Client: My target is a response regulator from Clostridia, possibly just one domain of it, and my starting design is a 64-residue minibinder.

Target: MLKTVLLIMRRASLAQGLMAKVQDAPGLQLCYEPDYANADVAIRSHLATGALLEVAEDGAQDIGFCLALCAWLREVTPHCRLMLMCPEGQAETVHRAIEAKRRGEIDDFVFYDVSLDYLAACLQSL

Starting binder: MRSRREIEEAYDDAIWRLADIIDELRRLRAEGGDPEAEREVQREYERTMREIRELEEEYLAALA

Computed backbone of the complex, before any changes:
């Protein structure tokens, strides 16, 4: 069974690196969506069962925006598991991600500064 | 070497501990007047983050 995970992130180079890292992994496909506003459409069109959302350290796509987007995705694409990628240098962002996981608002989160190998393994199990 | 399940439990425990540490930092910063305690809790945050990173590497090793 092929698992498709959508990469909702601003950093195209990270998305490309992840896609290259898993290109030979059986059963996993990653698709890049740089437009957060298109997340629900992209999840449906790719039949994605997981999504990784990059939480910005600053700017519009911060933790508040990403959690609101996750709430929307829980409503309209409830079968898609949700993972945040969080900047570990922002304690309040990290705290909000942990609490969101506790409440079931997201399925998991990872920190920015993980290895590509670790991140790929998380996406494989998502 | 720990089993995958033990690593996952240790990771979850460290994450929950990190939330408690952040709560304590928030409290100390709001109250002020105890910079030694604040520095001690900040060091605990950094230690817990290092533990989390080590668990990430252990997890990878366990996937073989």
């Amino acid at each position: 069974m092929l698992k498709t995970v959508l990469l909702i992130m601003r950093r195209a180079s990270l998305a490309q690196g992840l896609m290259a890292k898993v290109q030979d992994a059986p059963g996993l496909q990653l698709c890049y969506e740089p437009d957060y506003a298109n997340a629900d459409v992209a999840i449906r069109s790719h039949l994605a069962t997981g999504a990784l959302l990059e939480v910005a350290e600053d700017g519009a796509q911060d933790i508040g925006f990403c959690l609101a987007l996750c709430a929307w995705l829980r409503e309209v694409t409830p079968h898609c598991r949700l993972m945040l990628m969080c900047p570990e240098g922002q304690a309040e962002t990290v705290h909000r991600a942990i609490e969101a996981k506790r409440r079931g608002e997201i399925d998991d989160f990872v920190f920015y500064d993980v290895s590509l190998d670790y991140l790929a393994a998380c996406l494989q199990s998502l | 070497m720990r089993s995958r399940r033990e690593i996952e439990e240790a990771y979850d425990d460290a994450i929950w501990r990190l939330a408690d540490i952040i709560d304590e930092l928030r409290r100390l910063r709001a109250e002020g007047g105890d910079p030694e305690a604040e520095r001690e809790v900040q060091r605990e945050y950094e230690r817990t983050m290092r533990e989390i990173r080590e668990l990430e590497e252990e997890y990878l090793a366990a996937l073989a």

What does the site look like?

Consultant: It has a hydrophobic middle, formed by target Val94 and Ile98 on a helix and Phe109 and Phe111 on a strand. Around it lie His95, Tyr118 and several charged residues. Two binder helices cover this surface. Residues numbered up to 64 are the binder's here, and higher numbers are the target's. Every structure and effect on binding is a computed best guess, not a measurement.

Client: How does Ile52→Leu/Arg53→Val/Leu63→Tyr do?

Consultant: It ranks far worse than the parent sequence, meaning the best design so far. On helix 2, Leu52 still rests on Phe111 and Tyr63 settles against Ala121, but Val53 loses the arginine's salt bridge to Glu88 and its packing with Phe111 and Asp113. That loss is a plausible cause, though the three mutations cannot be separated.

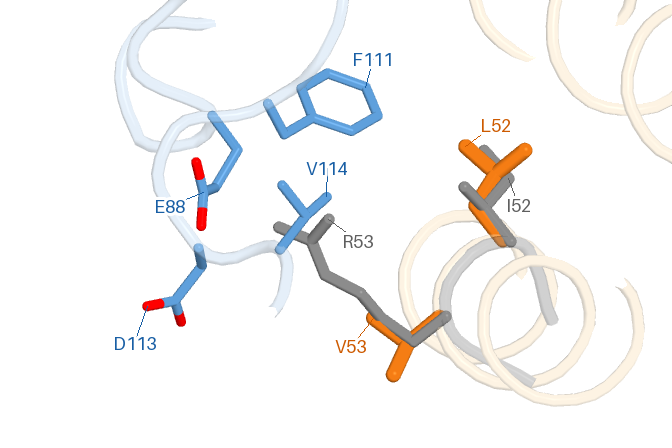
Arg53→Val and Ile52→Leu near target Glu88, Phe111 and Asp113, with old side chains gray, new ones orange and target residues blue. Dashes in these pictures mark polar contacts in a single prediction; the text follows the consensus of the predictions, so the two can differ.

Client: What about Glu56→Arg?

Consultant: This mutant is a poorer predicted binder. Glu56, on helix 2, lies against Tyr118; arginine keeps that contact, reaches Val114 and pairs with Asp113. Meanwhile Arg53 leaves Glu88 and Phe111 to pair with Asp113 too, and Leu18 loses Ile98. In this background, the rearrangement may cost more than the new contacts repay.

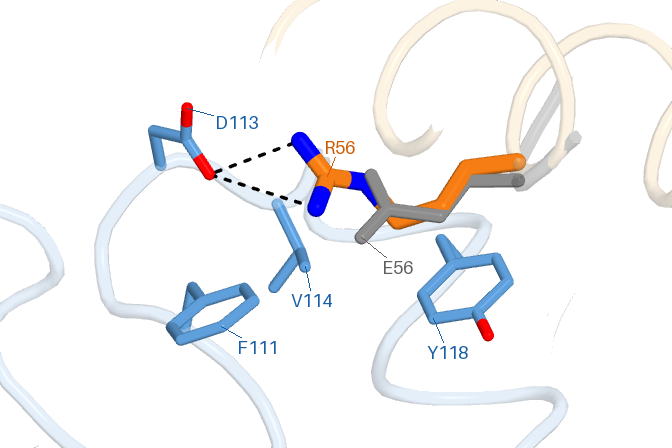
Glu56→Arg beside target Asp113, Val114 and Tyr118.

Client: And Ile22→His?

Consultant: It is predicted to be strongly deleterious. Ile22, on helix 1, nestles among Ala91, Val94 and His95. Histidine instead hydrogen-bonds to the Glu88 backbone and touches Gly89 and Ala91, while Leu18 and Ala19 leave Ile98 and Arg26 loses its salt bridge to Glu92. The polar ring seems to shift the helix.

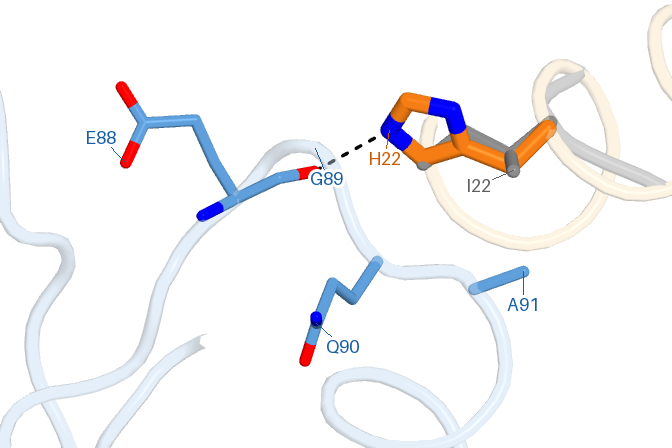
Ile22→His near target Glu88, Gly89 and Ala91, with the old binder laid onto the new pose.

Client: What happens with Met49→Trp/Glu56→Arg/Ala61→Glu?

Consultant: It underperforms badly in silico. On helix 2, Trp49 adds Val94 to methionine's contacts with Glu88 and Phe111, Arg56 pairs with Glu88, and position 61 stays off the target. However, Asp12 loses its salt bridge to Lys101, Tyr45 its hydrogen bond to the Glu88 backbone, and Ile52 its contact with Phe111. Added bulk may disturb the fit.

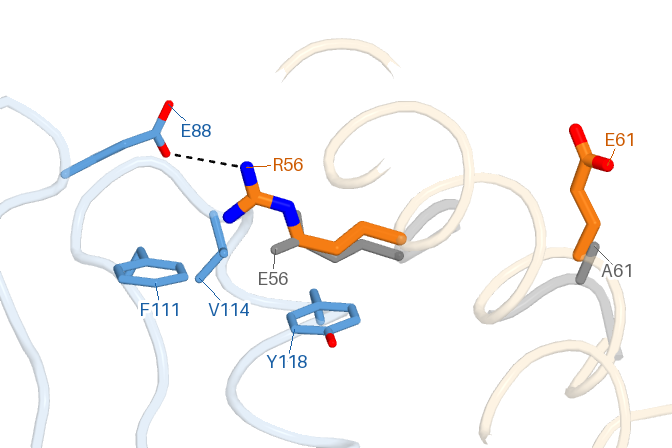
Glu56→Arg and Ala61→Glu, with target Glu88, Val114 and Tyr118.

Client: How does Glu56→Asp compare?

Consultant: It ranks much worse. The shorter acid still meets Tyr118, and Tyr45 picks up Ala91, but the distant Asp12–Lys101 salt bridge disappears. The local contacts do not explain so large a drop.

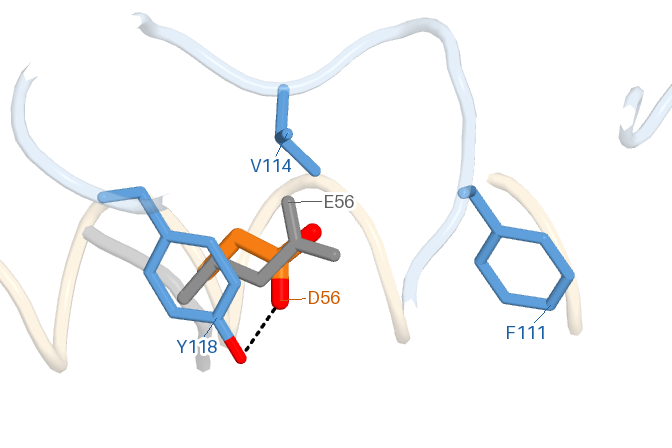
Glu56→Asp alongside target Phe111, Val114 and Tyr118.

Client: What does Leu18→Phe do?

Consultant: It makes a much poorer predicted binder. This helix 1 position switches from Ile98 to Val94, which Ile22 no longer touches, and Tyr45 trades its backbone hydrogen bond for contact with Ala91. The larger ring probably crowds its neighbors.

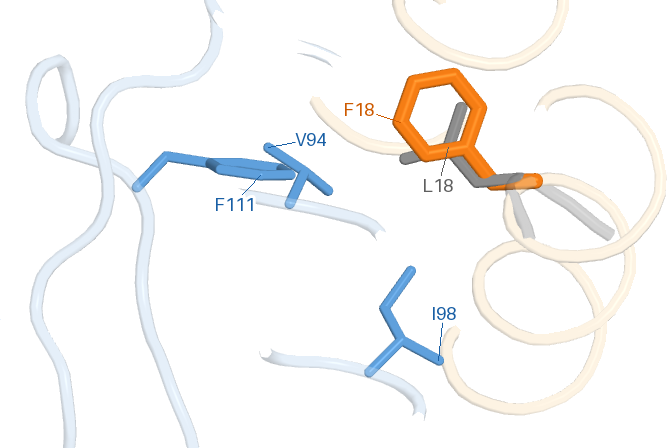
Leu18→Phe with target Val94, Ile98 and Phe111.

Client: And Tyr11→Arg?

Consultant: It ranks better and becomes the parent sequence. On helix 1, tyrosine only grazes Phe109, Phe111 and Tyr118. Arginine forms a salt bridge with Asp108 and hydrogen bonds to Tyr118 and the Phe109 backbone, which apparently outweigh the nearby positive charge of Lys101. Elsewhere, Trp16 gains Lys101, Arg53 switches its salt bridge from Glu88 to Asp113, and both Ile15 and Arg53 leave Phe111.

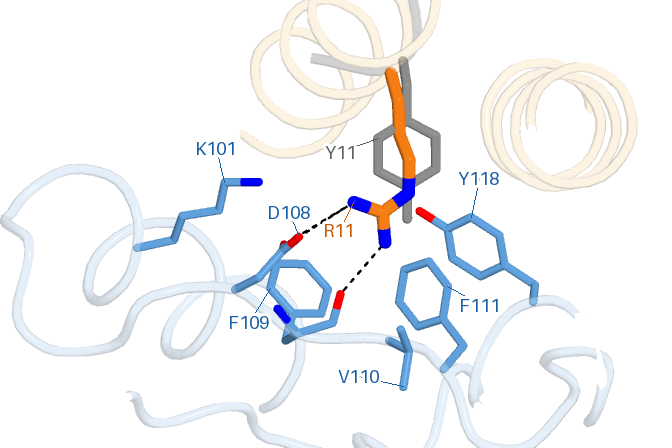
Tyr11→Arg among target Lys101, Asp108, Phe109 and Tyr118.

Client: How about Asp23→Pro/Arg26→Val/Glu56→Lys?

Consultant: The combination is predicted to be highly deleterious. The mutant cannot be placed reliably, so its contacts are unknown. In the parent sequence, Asp23 hydrogen-bonds to His95 and Arg26 pairs with Glu92. Neither replacement offers that chemistry, and proline may also distort helix 1.

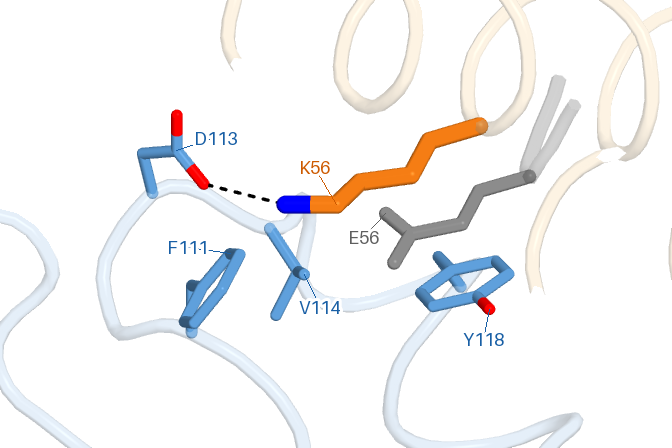
Glu56→Lys with target Asp113, Val114 and Tyr118.

Client: What comes of Arg11→Phe/Tyr45→Lys/Arg53→Thr?

Consultant: It ranks far below the parent sequence, with no dependable docking position. It removes the arginines that pair with Asp108 and Asp113, along with the tyrosine that reaches the Glu88 backbone. Losing partners for both acids could matter, but no single mutation can be blamed.

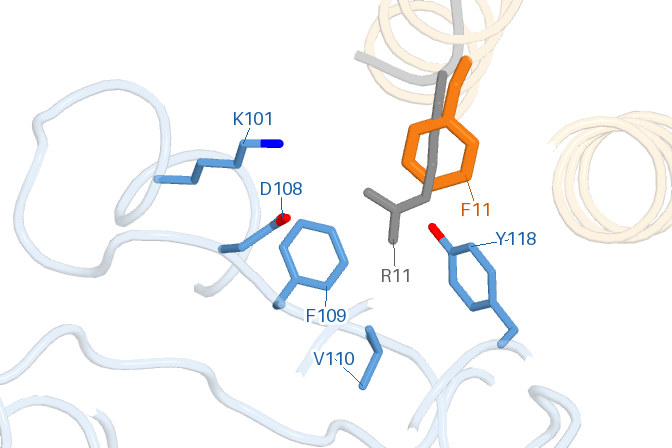
Arg11→Phe with target Lys101, Asp108 and Phe109.

Client: And Trp16→Gln/Asp23→Ser/Leu60→Tyr?

Consultant: That is a far poorer predicted binder. Trp16 spreads from helix 1 across Ile98, Lys101 and Arg102, whereas glutamine finds no lasting contact. Ser23 hardly reaches His95, and Tyr60, on helix 2, keeps Asp117 but loses Tyr118. All three give up contacts, so each may contribute.

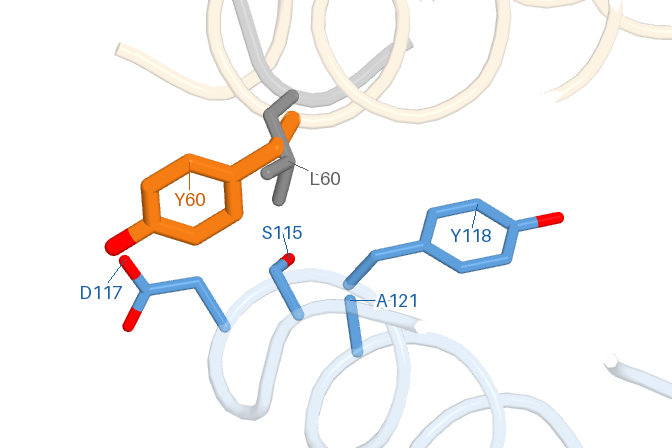
Leu60→Tyr near target Asp117, Tyr118 and Ala121.

Client: Where does Asp23→Ser/Glu56→Lys/Tyr59→Arg land?

Consultant: It underperforms by a wide margin in silico. The original residues supply a hydrogen bond to His95 and, from positions 56 and 59, packing against Tyr118. The mutant's placement is too uncertain to say what replaces them.

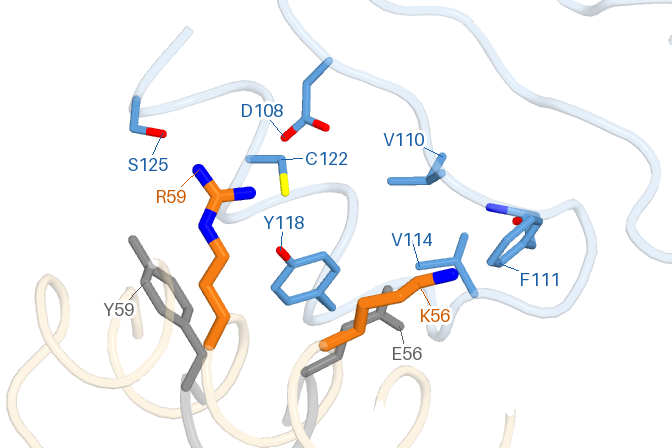
Tyr59→Arg and Glu56→Lys near target Phe111, Val114 and Tyr118, with the mutant laid onto the earlier design's pose.

Client: What about Glu57→Arg?

Consultant: It is predicted to be neutral, so the parent sequence stays. Glu57, on helix 2, merely brushes Ser115, and arginine has no consistent target partner. This position probably tolerates the charge reversal because it is peripheral.

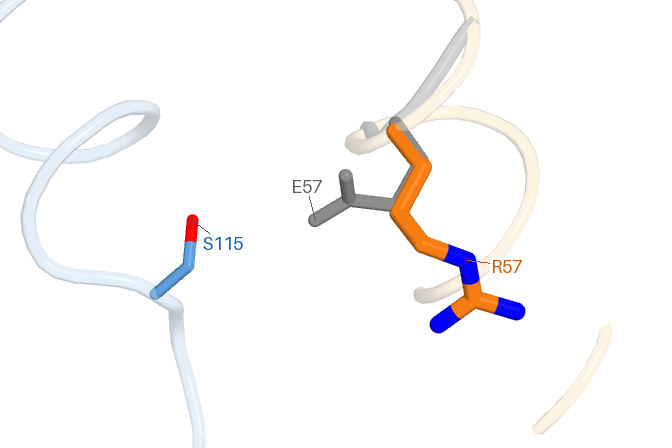
Glu57→Arg and target Ser115.

Client: How does Arg11→Tyr/Asp12→Glu/Asp23→Glu fare?

Consultant: It ranks far worse. Restoring tyrosine removes the arginine's bonds to Asp108, Phe109 and Tyr118. Glu12 scarcely touches Lys101, where aspartate makes a salt bridge, and Trp16 loses that lysine too. Glu23 keeps the His95 hydrogen bond and lies against the ring, though near negatively charged Glu99. The losses around positions 11 and 12 seem the likelier cause.

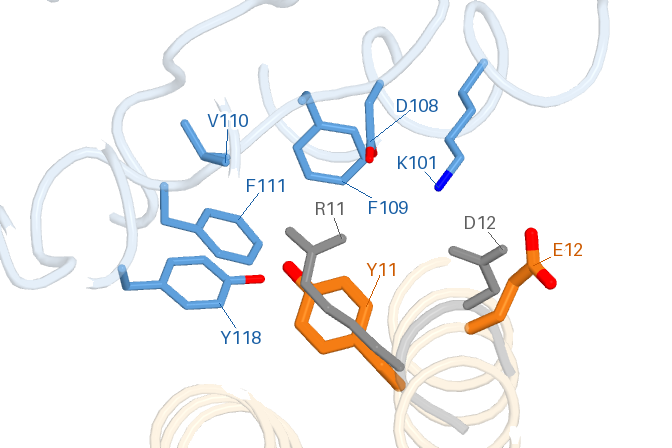
Arg11→Tyr and Asp12→Glu beside target Lys101, Asp108, Phe109 and Tyr118.

Client: And Asp12→Lys?

Consultant: The mutation is predicted to be deleterious. The salt bridge to Lys101 goes, Lys12 finds no stable partner, and Trp16 again parts from Lys101. This suggests that the target lysine favors an opposite charge here.

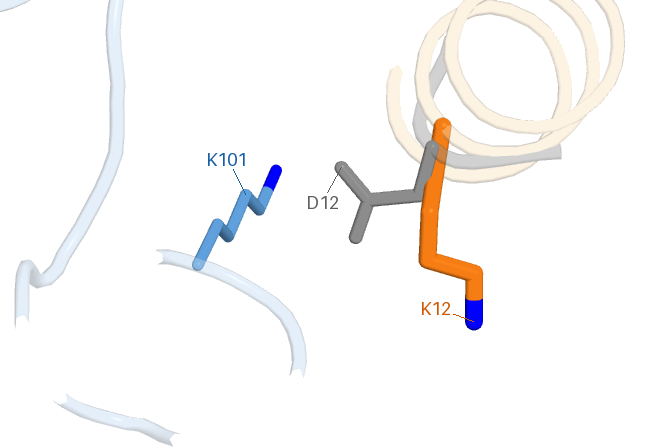
Asp12→Lys and target Lys101.

Client: What is the result for Arg11→Val/Trp16→His/Asp23→Thr?

Consultant: It is a much poorer predicted binder, and its position on the target is unresolved. Valine cannot pair with Asp108, histidine offers less surface than tryptophan, and threonine may miss His95. These are chemical inferences about three simultaneous changes to helix 1.

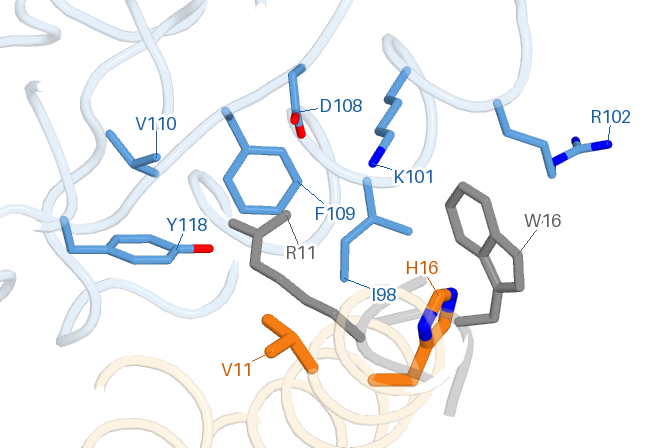
Arg11→Val and Trp16→His with target Ile98, Lys101, Arg102 and Asp108.

Client: How about Arg26→Lys?

Consultant: It ranks about the same and is not carried forward. Lysine preserves the salt bridge from helix 1 to Glu92, so either long, positive side chain seems to serve.

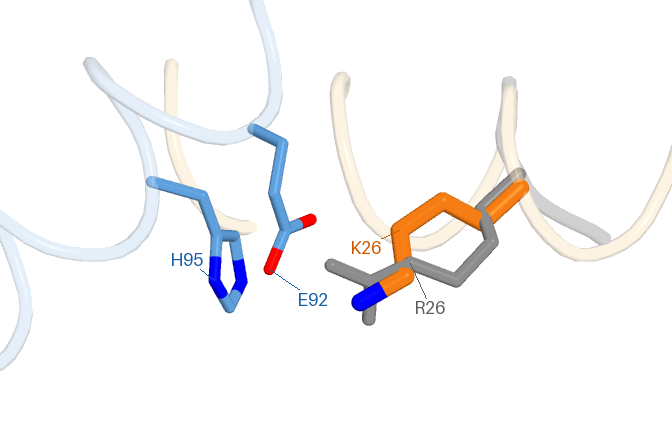
Arg26→Lys near target Glu92 and His95.

Client: What happens with Ile15→Leu/Asp23→Glu/Glu56→Arg?

Consultant: It outperforms the parent sequence in silico and replaces it. Leu15, on helix 1, keeps isoleucine's contacts with Ile98 and Phe109. Glu23 retains the His95 hydrogen bond and adds packing, despite nearby Glu99. Arg56 keeps Tyr118 and adds Val114 and a salt bridge to Asp113. Arg11 and Tyr45 lose their hydrogen bonds to the target backbone, and Arg53 still pairs with Asp113 but no longer packs against it.

Arg56 alone ranks worse in the starting design, and Glu23 also appears in a losing mutant, so context seems important. Perhaps Arg56 costs less once Arg53 has already turned to Asp113, but none of the three earns the credit alone.

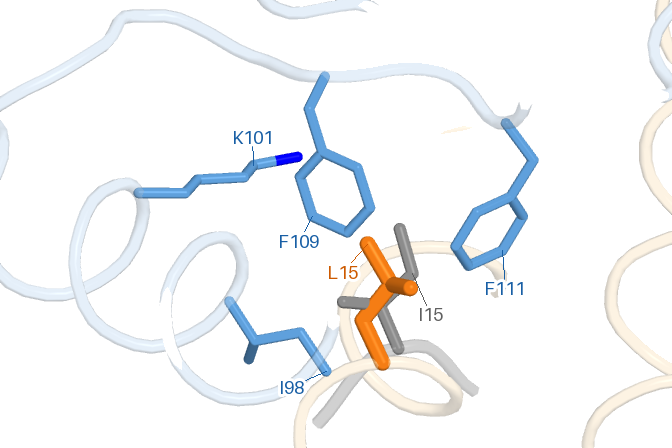
Ile15→Leu among target Ile98, Phe109 and Phe111.

Client: And Asp12→Trp/Ile22→Leu/Arg56→Glu?

Consultant: It ranks much worse. Trp12 lies across Ile98, Lys101 and Arg102 but forfeits the salt bridge. Leu22 exchanges His95 for Gly89, and Glu56 keeps only Tyr118. Although Arg11 regains its backbone bond, the Glu23–His95 hydrogen bond and Arg26–Glu92 salt bridge vanish. The new packing apparently cannot replace these polar pairs.

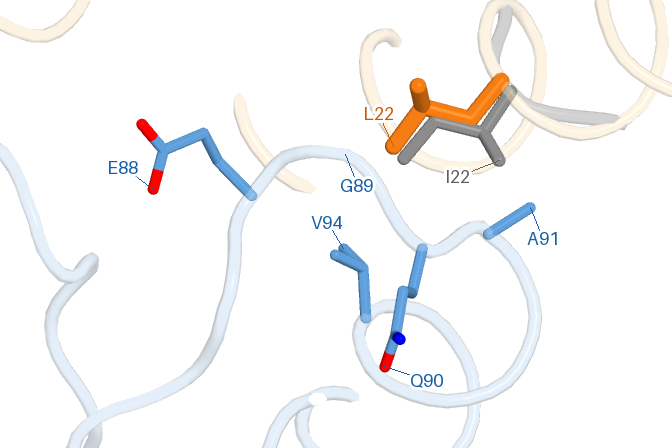
Ile22→Leu near target Gly89, Ala91 and Val94, with the old binder laid onto the new pose.

Client: Which design is best overall?

Consultant: The one carrying Tyr11→Arg/Ile15→Leu/Asp23→Glu/Glu56→Arg. It is a far better predicted binder than the start, with a confidently modelled interface.

Its sequence: MRSRREIEEARDDALWRLADIIEELRRLRAEGGDPEAEREVQREYERTMREIRELREEYLAALA

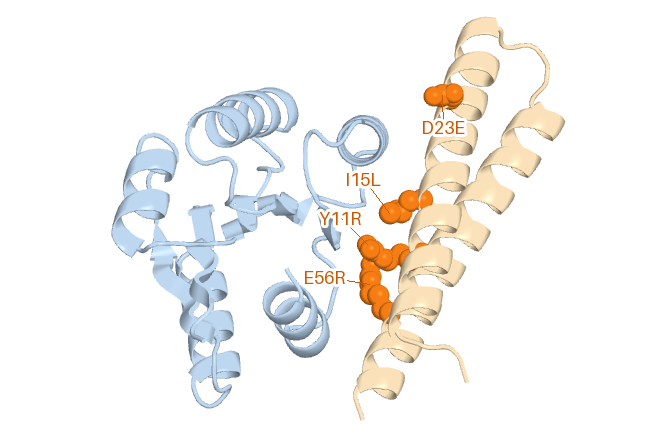
The whole final complex, with the target pale blue, the binder pale orange and side chains that differ from the start as orange spheres.

Client: So what does this target want from a binder?

Consultant: The predictions favor a hydrophobic center ringed by complementary charges. On helix 1, Leu15, Trp16, Leu18 and Ala19 cover target Ile98, while Ile22 fits against Ala91, Val94 and His95. Around them, the preferred partners are arginine at 11 for Asp108, the one gain traced to a single mutation; aspartate at 12 for Lys101; an acid at 23 for His95; and arginine or lysine at 26 for Glu92.

On helix 2, the top-ranked design sets Met49 against Phe111, Tyr59 and Leu60 against Tyr118, and Arg53 and Arg56 beside Asp113, although Arg56 is favored only in combination. Position 57 appears tolerant.

The predictions argue against phenylalanine at 18, histidine at 22, lysine at 12, aspartate at 56, and removing several polar partners together. A mutation that gains a contact can still rank worse, so check what the rest of the interface gives up.